The target is a DUF5615 domain-containing protein from Halobacteria, and the sequence shown may be just one domain of it. The site spans a helix bearing hydrophobic and acidic side chains, the loop that follows and the C-terminal strand, along with a few nearby residues. The starting design is a 68-residue minibinder that meets it with two helices.

Target sequence: MSYRVLVGENLDPQTALFLRNRGHDALHVSEVLGSGTEDDAIAKYAREQEYVILTNDRDFVALERTHELKVVLATDNDMPAHEIANTVDELAELVPESTDLGRVTWV

Starting binder: QVERLYRRIQRLLIRLARGRTKRKKGEIRLFFLFLEKLREIAEDLGVDEEEIEYILEEIKEIFEEEFQ

This is the structural model for those sequences.
Amino acid sequence: MSYRVLVGENLDPQTALFLRNRGHDALHVSEVLGSGTEDDAIAKYAREQEYVILTNDRDFVALERTHELKVVLATDNDMPAHEIANTVDELAELVPESTDLGRVTWV
Amino acid sequence: QVERLYRRIQRLLIRLARGRTKRKKGEIRLFFLFLEKLREIAEDLGVDEEEIEYILEEIKEIFEEEFQ
């Protein structure tokens, strides 16, 4: 199964590439929204396009209730981009439908 | 802290599922999703973070012992 993943601006864009190599529909936010786009606009885009937001920014946790988001929070600063992507890929294997995820998942 | 505990438990469950049968993965998936729902309900009800933290520590210890 595959996820639709929007990778946050503070995570390495290579994270999206690694996810795509694993078969996920992944984009880094810079590929679809301009630099400096407000968090609310990013959240709205993710909701409308049915993306899970993969981010290290806890501010999106506060937005998830307002925008009905699925947030995957990668806050381990020692985890490189390929390991983040591998963990998300393993999450997708465990939970094949991203719509079944709770509002916040930590990786 | 509550977030750190959720992260550690969720990562343990993801690792536990590696290489397991479809049935066993299904059981692990149900527990994973139950924990996420439990967190959401506890937050909505305003459950004391110290109580949540205590319960999560117990859960974490159970899974860590099984994967030693």

Every structure and binding outcome here comes from prediction, with no measurement behind it. Each variant carries one or two swaps in the binder and is compared with the parent, the best design up to that point.

The first variant, Y6K, replaces a helix 1 tyrosine that rests against the target's W106. Predicted affinity falls steeply. The model cannot place the binder with confidence, which suggests that the starting design relies on this aromatic contact.

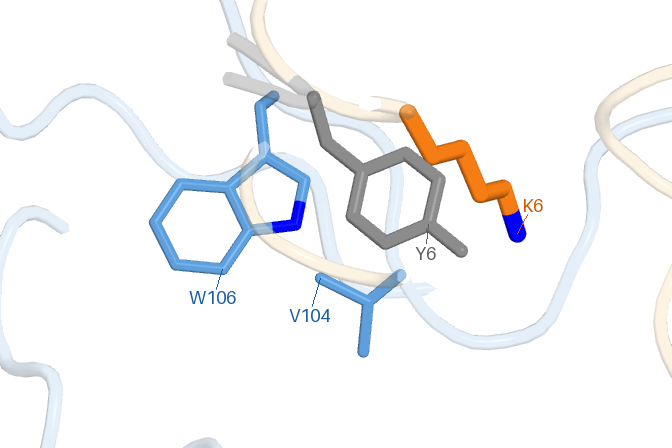
Y6K near target V104 and W106, with the old side chain in gray, the new one in orange and target residues in blue. Only one of the repeated predictions is pictured each time, with dashes for its possible hydrogen bonds; some don't hold up in repeat predictions, and the text doesn't count them.

E36K and D44E come together in helix 2. E36 hydrogen-bonds to target T105 and the G102 backbone, while D44 forms salt bridges with target R65 and R103. The pair scores far below the parent. K36 bonds to the backbone of target D100 instead, E44 finds no stable partner, and binder E40 loses part of its hold on R103. Either swap could be responsible.

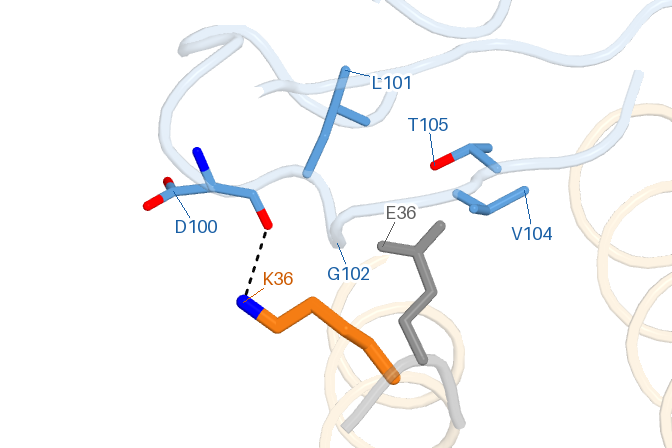
E36K with target D100, L101, G102, V104 and T105.

K25E reverses the charge of a helix 2 lysine paired with target E93. This variant is less likely to bind, by the model. The glutamate only grazes E93 and L94, probably because attraction has turned into repulsion.

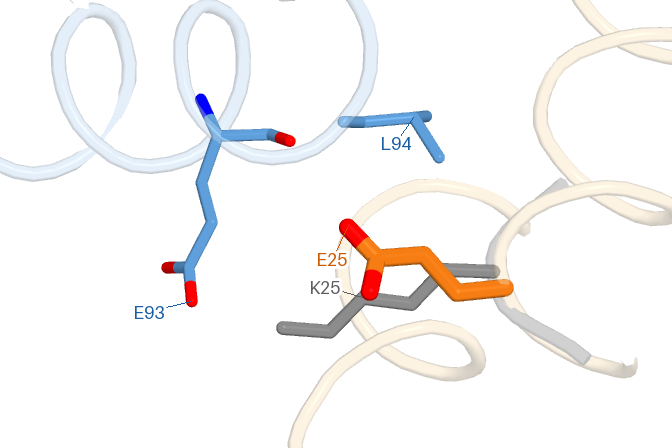
K25E beside target E93 and L94.

In helix 1, E3L replaces a glutamate that forms a salt bridge with target R58 and lies against W106. Predicted affinity falls. Leucine keeps the W106 contact but cannot pair with arginine, so the charge appears to matter.

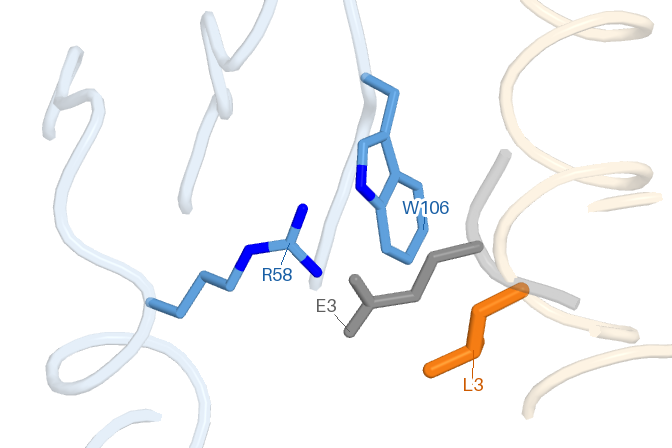
E3L between target R58 and W106.

E40N alters a helix 2 residue that holds target R103 by a salt bridge, packing and a hydrogen bond to its backbone. The result scores far below the parent. Asparagine makes no lasting contact, and binder R39 and D44 lose their contacts with target V104 and R65. The missing charge and the shorter reach are both possible causes.

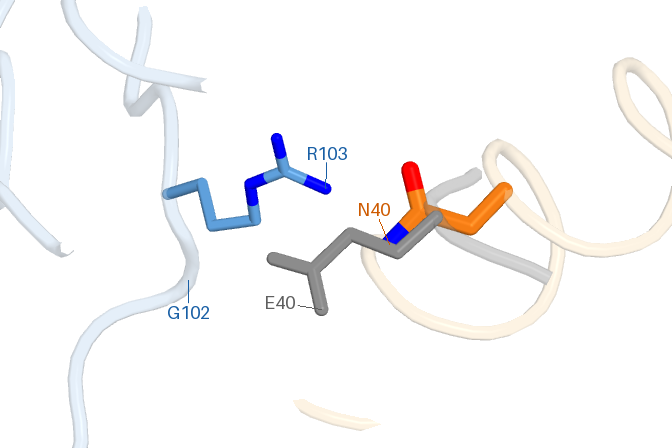
E40N near target G102 and R103.

E40D shortens the same R103 partner while keeping it acidic. Predicted affinity is about unchanged, and the parent stays. Aspartate preserves the contacts and adds a backbone hydrogen bond, while binder E43 also pairs with R103. Since aspartate and asparagine are nearly the same size, charge seems to count for more than length here.

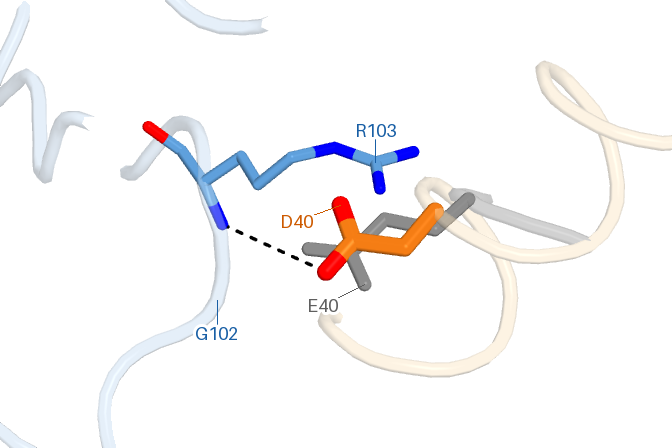
E40D near target G102 and R103.

E3W and E36H put rings in place of the glutamate paired with target R58 and the one bonded to G102 and T105. By the model, this variant is less likely to bind. Both rings pack against the old partners, but the salt bridge and hydrogen bonds are gone. Packing seems a poor substitute, though the cost cannot be divided between the swaps.

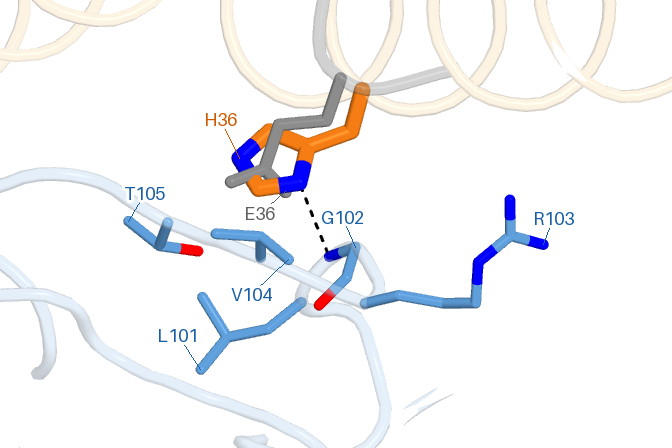
E36H with target residues L101 through T105.

R29V changes a helix 2 arginine that lies along target L94, V95 and P96 and hydrogen-bonds to the L94 backbone. Predicted affinity drops sharply. No reliable binding arrangement emerges, perhaps because valine is short, has no side-chain donor and is less at home in a helix.

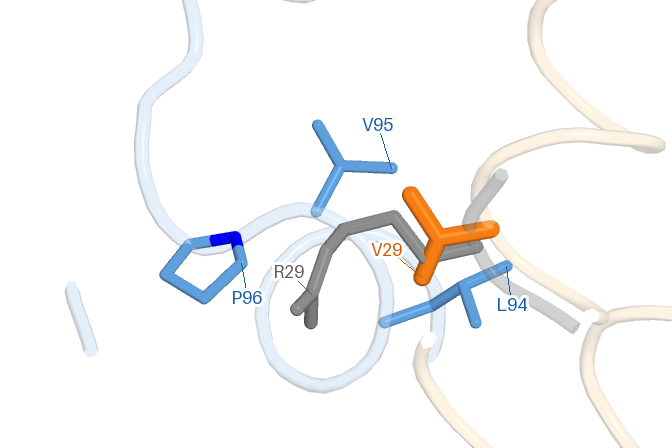
R29V beside target L94, V95 and P96.

The next variant combines Q10M and I28W. Q10, in helix 1, touches target T105 and hydrogen-bonds to the W106 backbone, while I28, in helix 2, leans on target L94. It scores far below the parent, and its placement is uncertain. Methionine cannot make the same hydrogen bond and tryptophan may be too bulky, but neither effect is isolated.

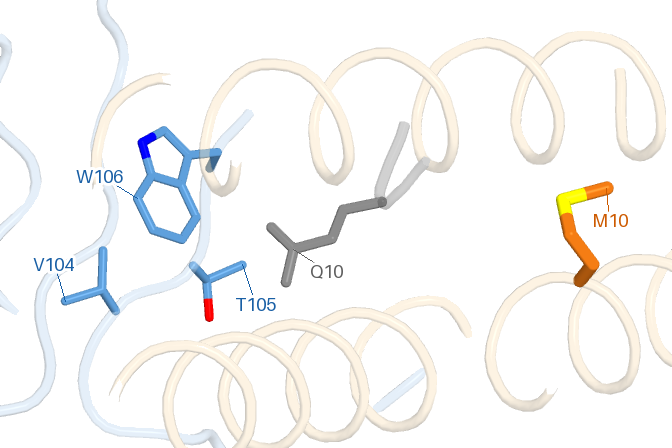
Q10M, overlaid on the parent's pose, with target V104, T105 and W106.

R18S trims a loop arginine that forms a salt bridge with target E90. The variant scores level with the parent and is not kept. Serine hardly reaches E90, while binder R7 gains a hydrogen bond to target T75. This salt bridge appears dispensable.

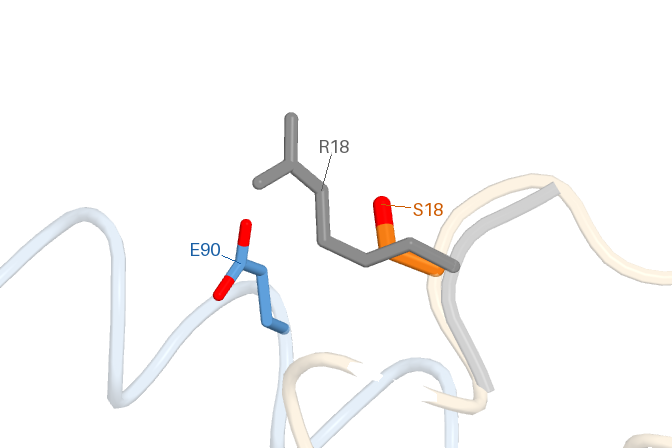
R18S near target E90.

Q10S and F32A shrink two side chains: the glutamine against target T105 and W106, and a helix 2 phenylalanine that contacts L91, L94, V95 and T105. The design is much less likely to bind, by the model, which finds no convincing complex. Removing the ring probably leaves a hydrophobic gap, and serine may fall short of the strand. Either could suffice.

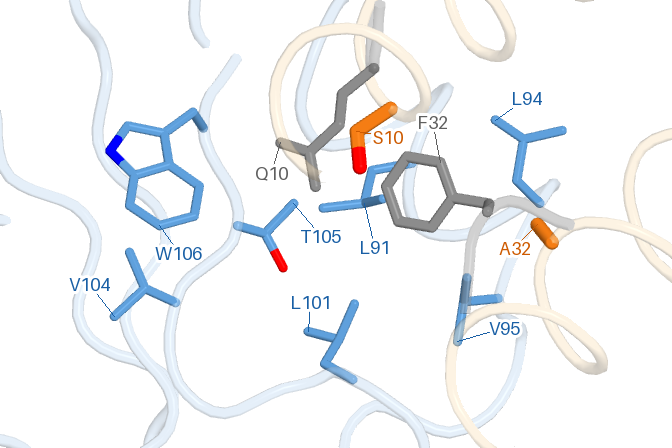
F32A and Q10S with target L91, L94, V95, L101, V104, T105 and W106.

R18Q and E36D change the partner of target E90 and the glutamate bonded to G102 and T105. Predicted affinity falls. Q18 still touches E90, and D36 keeps its bond to G102 but loses T105. Because R18S was tolerated, the shorter residue at 36 is the likelier cause, although it is not tested alone.

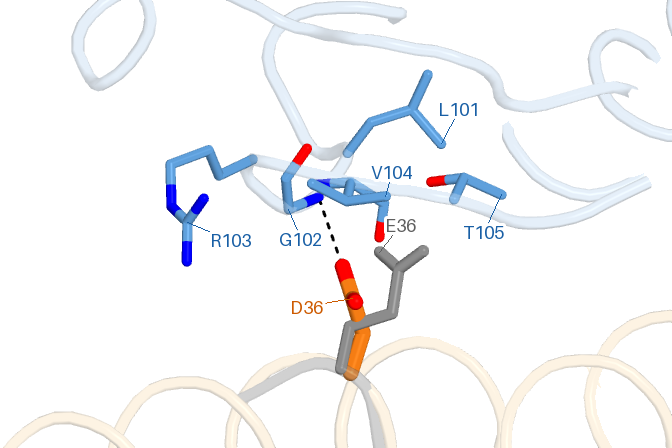
E36D with target residues L101 through T105.

Q10H puts a histidine where glutamine touches target T105 and bonds to the W106 backbone. This variant scores above the parent and takes its place. Histidine keeps both contacts and also packs against W106, while binder R7 and R11 gain contacts with target T75 and D76. A compact polar ring seems to offer packing and hydrogen bonding at once.

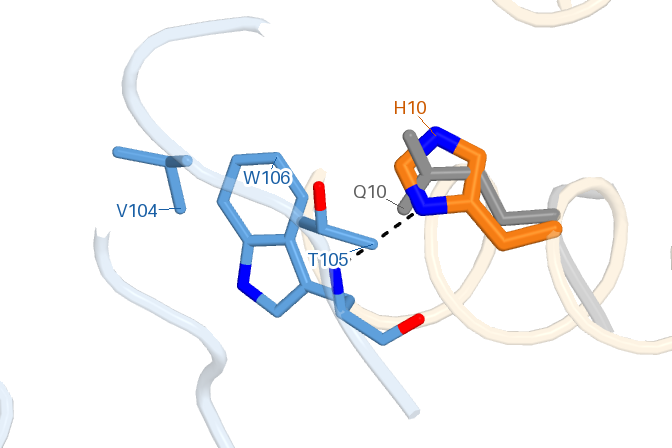
Q10H beside target V104, T105 and W106.

H10Y enlarges that ring against target T105 and W106. Predicted affinity falls relative to the new parent. Tyrosine packs on both residues but loses the backbone hydrogen bond, plausibly because its hydroxyl sits too far out.

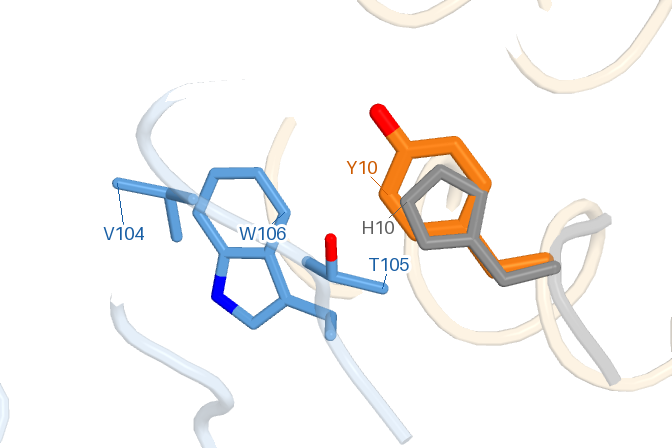
H10Y beside target V104, T105 and W106.

E36Q removes the charge from the residue bonded to target G102 and T105 without changing its length. Predicted affinity rises, and the swap is carried forward. Glutamine keeps both bonds and adds one to the backbone of target V104, although binder F32 loses touch with T105. An amide can donate as well as accept hydrogen bonds, which probably suits this stretch of backbone.

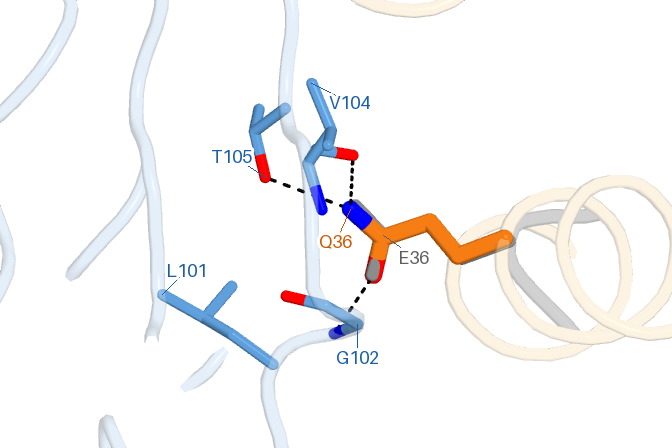
Q36 from the E36Q swap, with target L101, G102, V104 and T105.

H10A cuts the side chain against target T105 and W106 down to a methyl group. The model rates this variant much less likely to bind and cannot settle its position. With both ring packing and side-chain hydrogen bonding removed, helix 1 presumably loses an anchor.

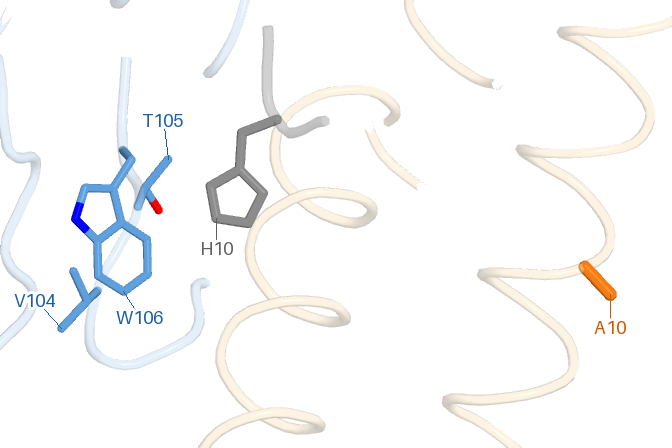
H10A, overlaid on the parent's pose, with target V104, T105 and W106.

Y6K returns, paired with L12F in helix 1. Y6 rests on target W106, and L12 has no consistent target contact. The variant scores above the parent and replaces it. K6 packs on W106, while F12 stays off the interface. Binder E3, R7 and E40 gain contacts with target T75, D76 and R103, and Q36 loses its V104 bond. The contacts do not explain why lysine is now accepted. F12 may adjust the binder's own packing, or H10 and Q36 may make the tyrosine unnecessary, so neither swap can take the credit alone.

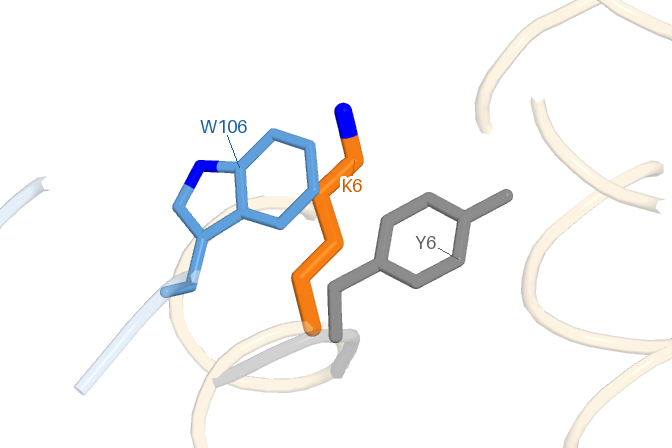
Y6K against target W106.

R29Q replaces the arginine that bonds to the backbone of target L94 and lies along V95 and P96. Predicted affinity holds about steady, and the parent is retained. Glutamine keeps its bond and packing with L94 but gives up V95 and P96. Set beside R29V, this suggests that reaching the L94 backbone matters most. Binder H10 also loses its bond to W106 with no evident net cost, so that bond may be only part of histidine's value.

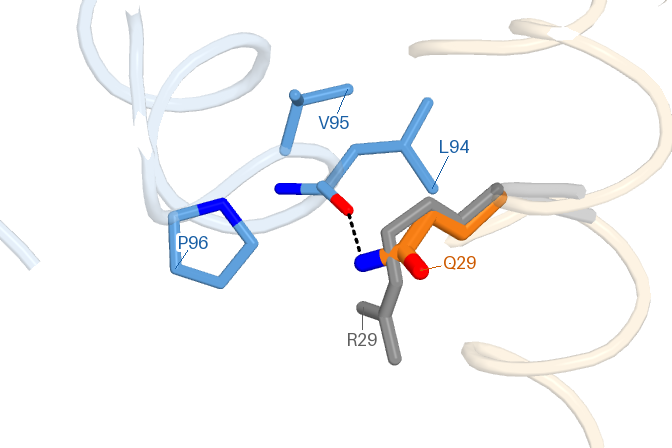
R29Q beside target L94, V95 and P96.

L33Y and D44W bring aromatics into helix 2, where L33 touches target V95 and D100 and D44 pairs with R103. The variant scores far below the parent. Y33 keeps the same neighbours, W44 makes no stable contact, and binder E3 and R7 lose contacts with target T75, D76 and V107. The lost salt bridge or a shift caused by the larger rings could be responsible.

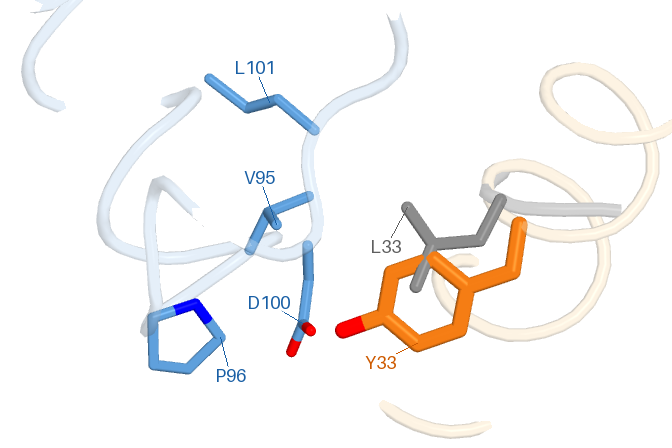
L33Y with target V95, P96, D100 and L101.

The best design overall carries Y6K, Q10H, L12F and E36Q. Its predicted affinity is far above that of the starting design, and its interface is modelled with confidence.

Final binder: QVERLKRRIHRFLIRLARGRTKRKKGEIRLFFLFLQKLREIAEDLGVDEEEIEYILEEIKEIFEEEFQ

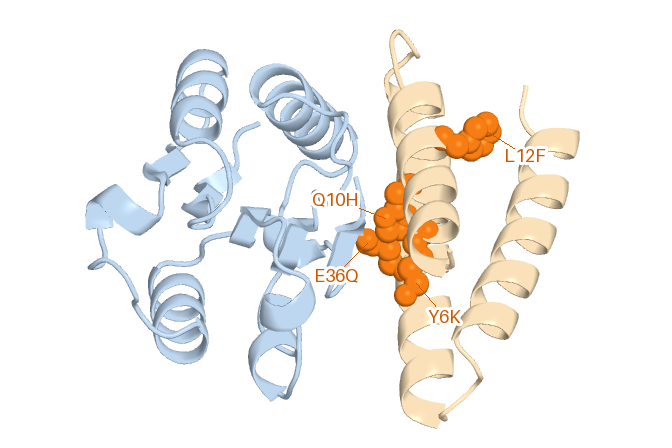
The final complex, with the target in pale blue, the binder in pale orange and the changed side chains as orange spheres.

For this target, the predictions favor compact polar groups along the C-terminal strand and the loop before it. Histidine does best at binder position 10, against target T105 and W106, and glutamine at 36, where it reaches G102 and T105. Position 29 favors a long hydrogen-bond donor, arginine or glutamine, for the backbone of target L94. Binder I14, I28, F32 and L33 cover the hydrophobic patch of target L91, L94 and V95, though none is swapped alone.

The predictions also favor complementary charges: an acid at binder position 3 for target R58, an acid of either length at 40 for R103, and lysine at 25 for E93. Both variants that change binder D44 fare much worse, but each carries a second swap. The charge at 18 appears optional, and lysine at 6 is supported only alongside H10, F12 and Q36. The model disfavors neutralizing 3 or 40, reversing the charge at 25, valine at 29, and alanine or tyrosine at 10, and it gives no support to adding bulky rings at the interface in place of polar contacts.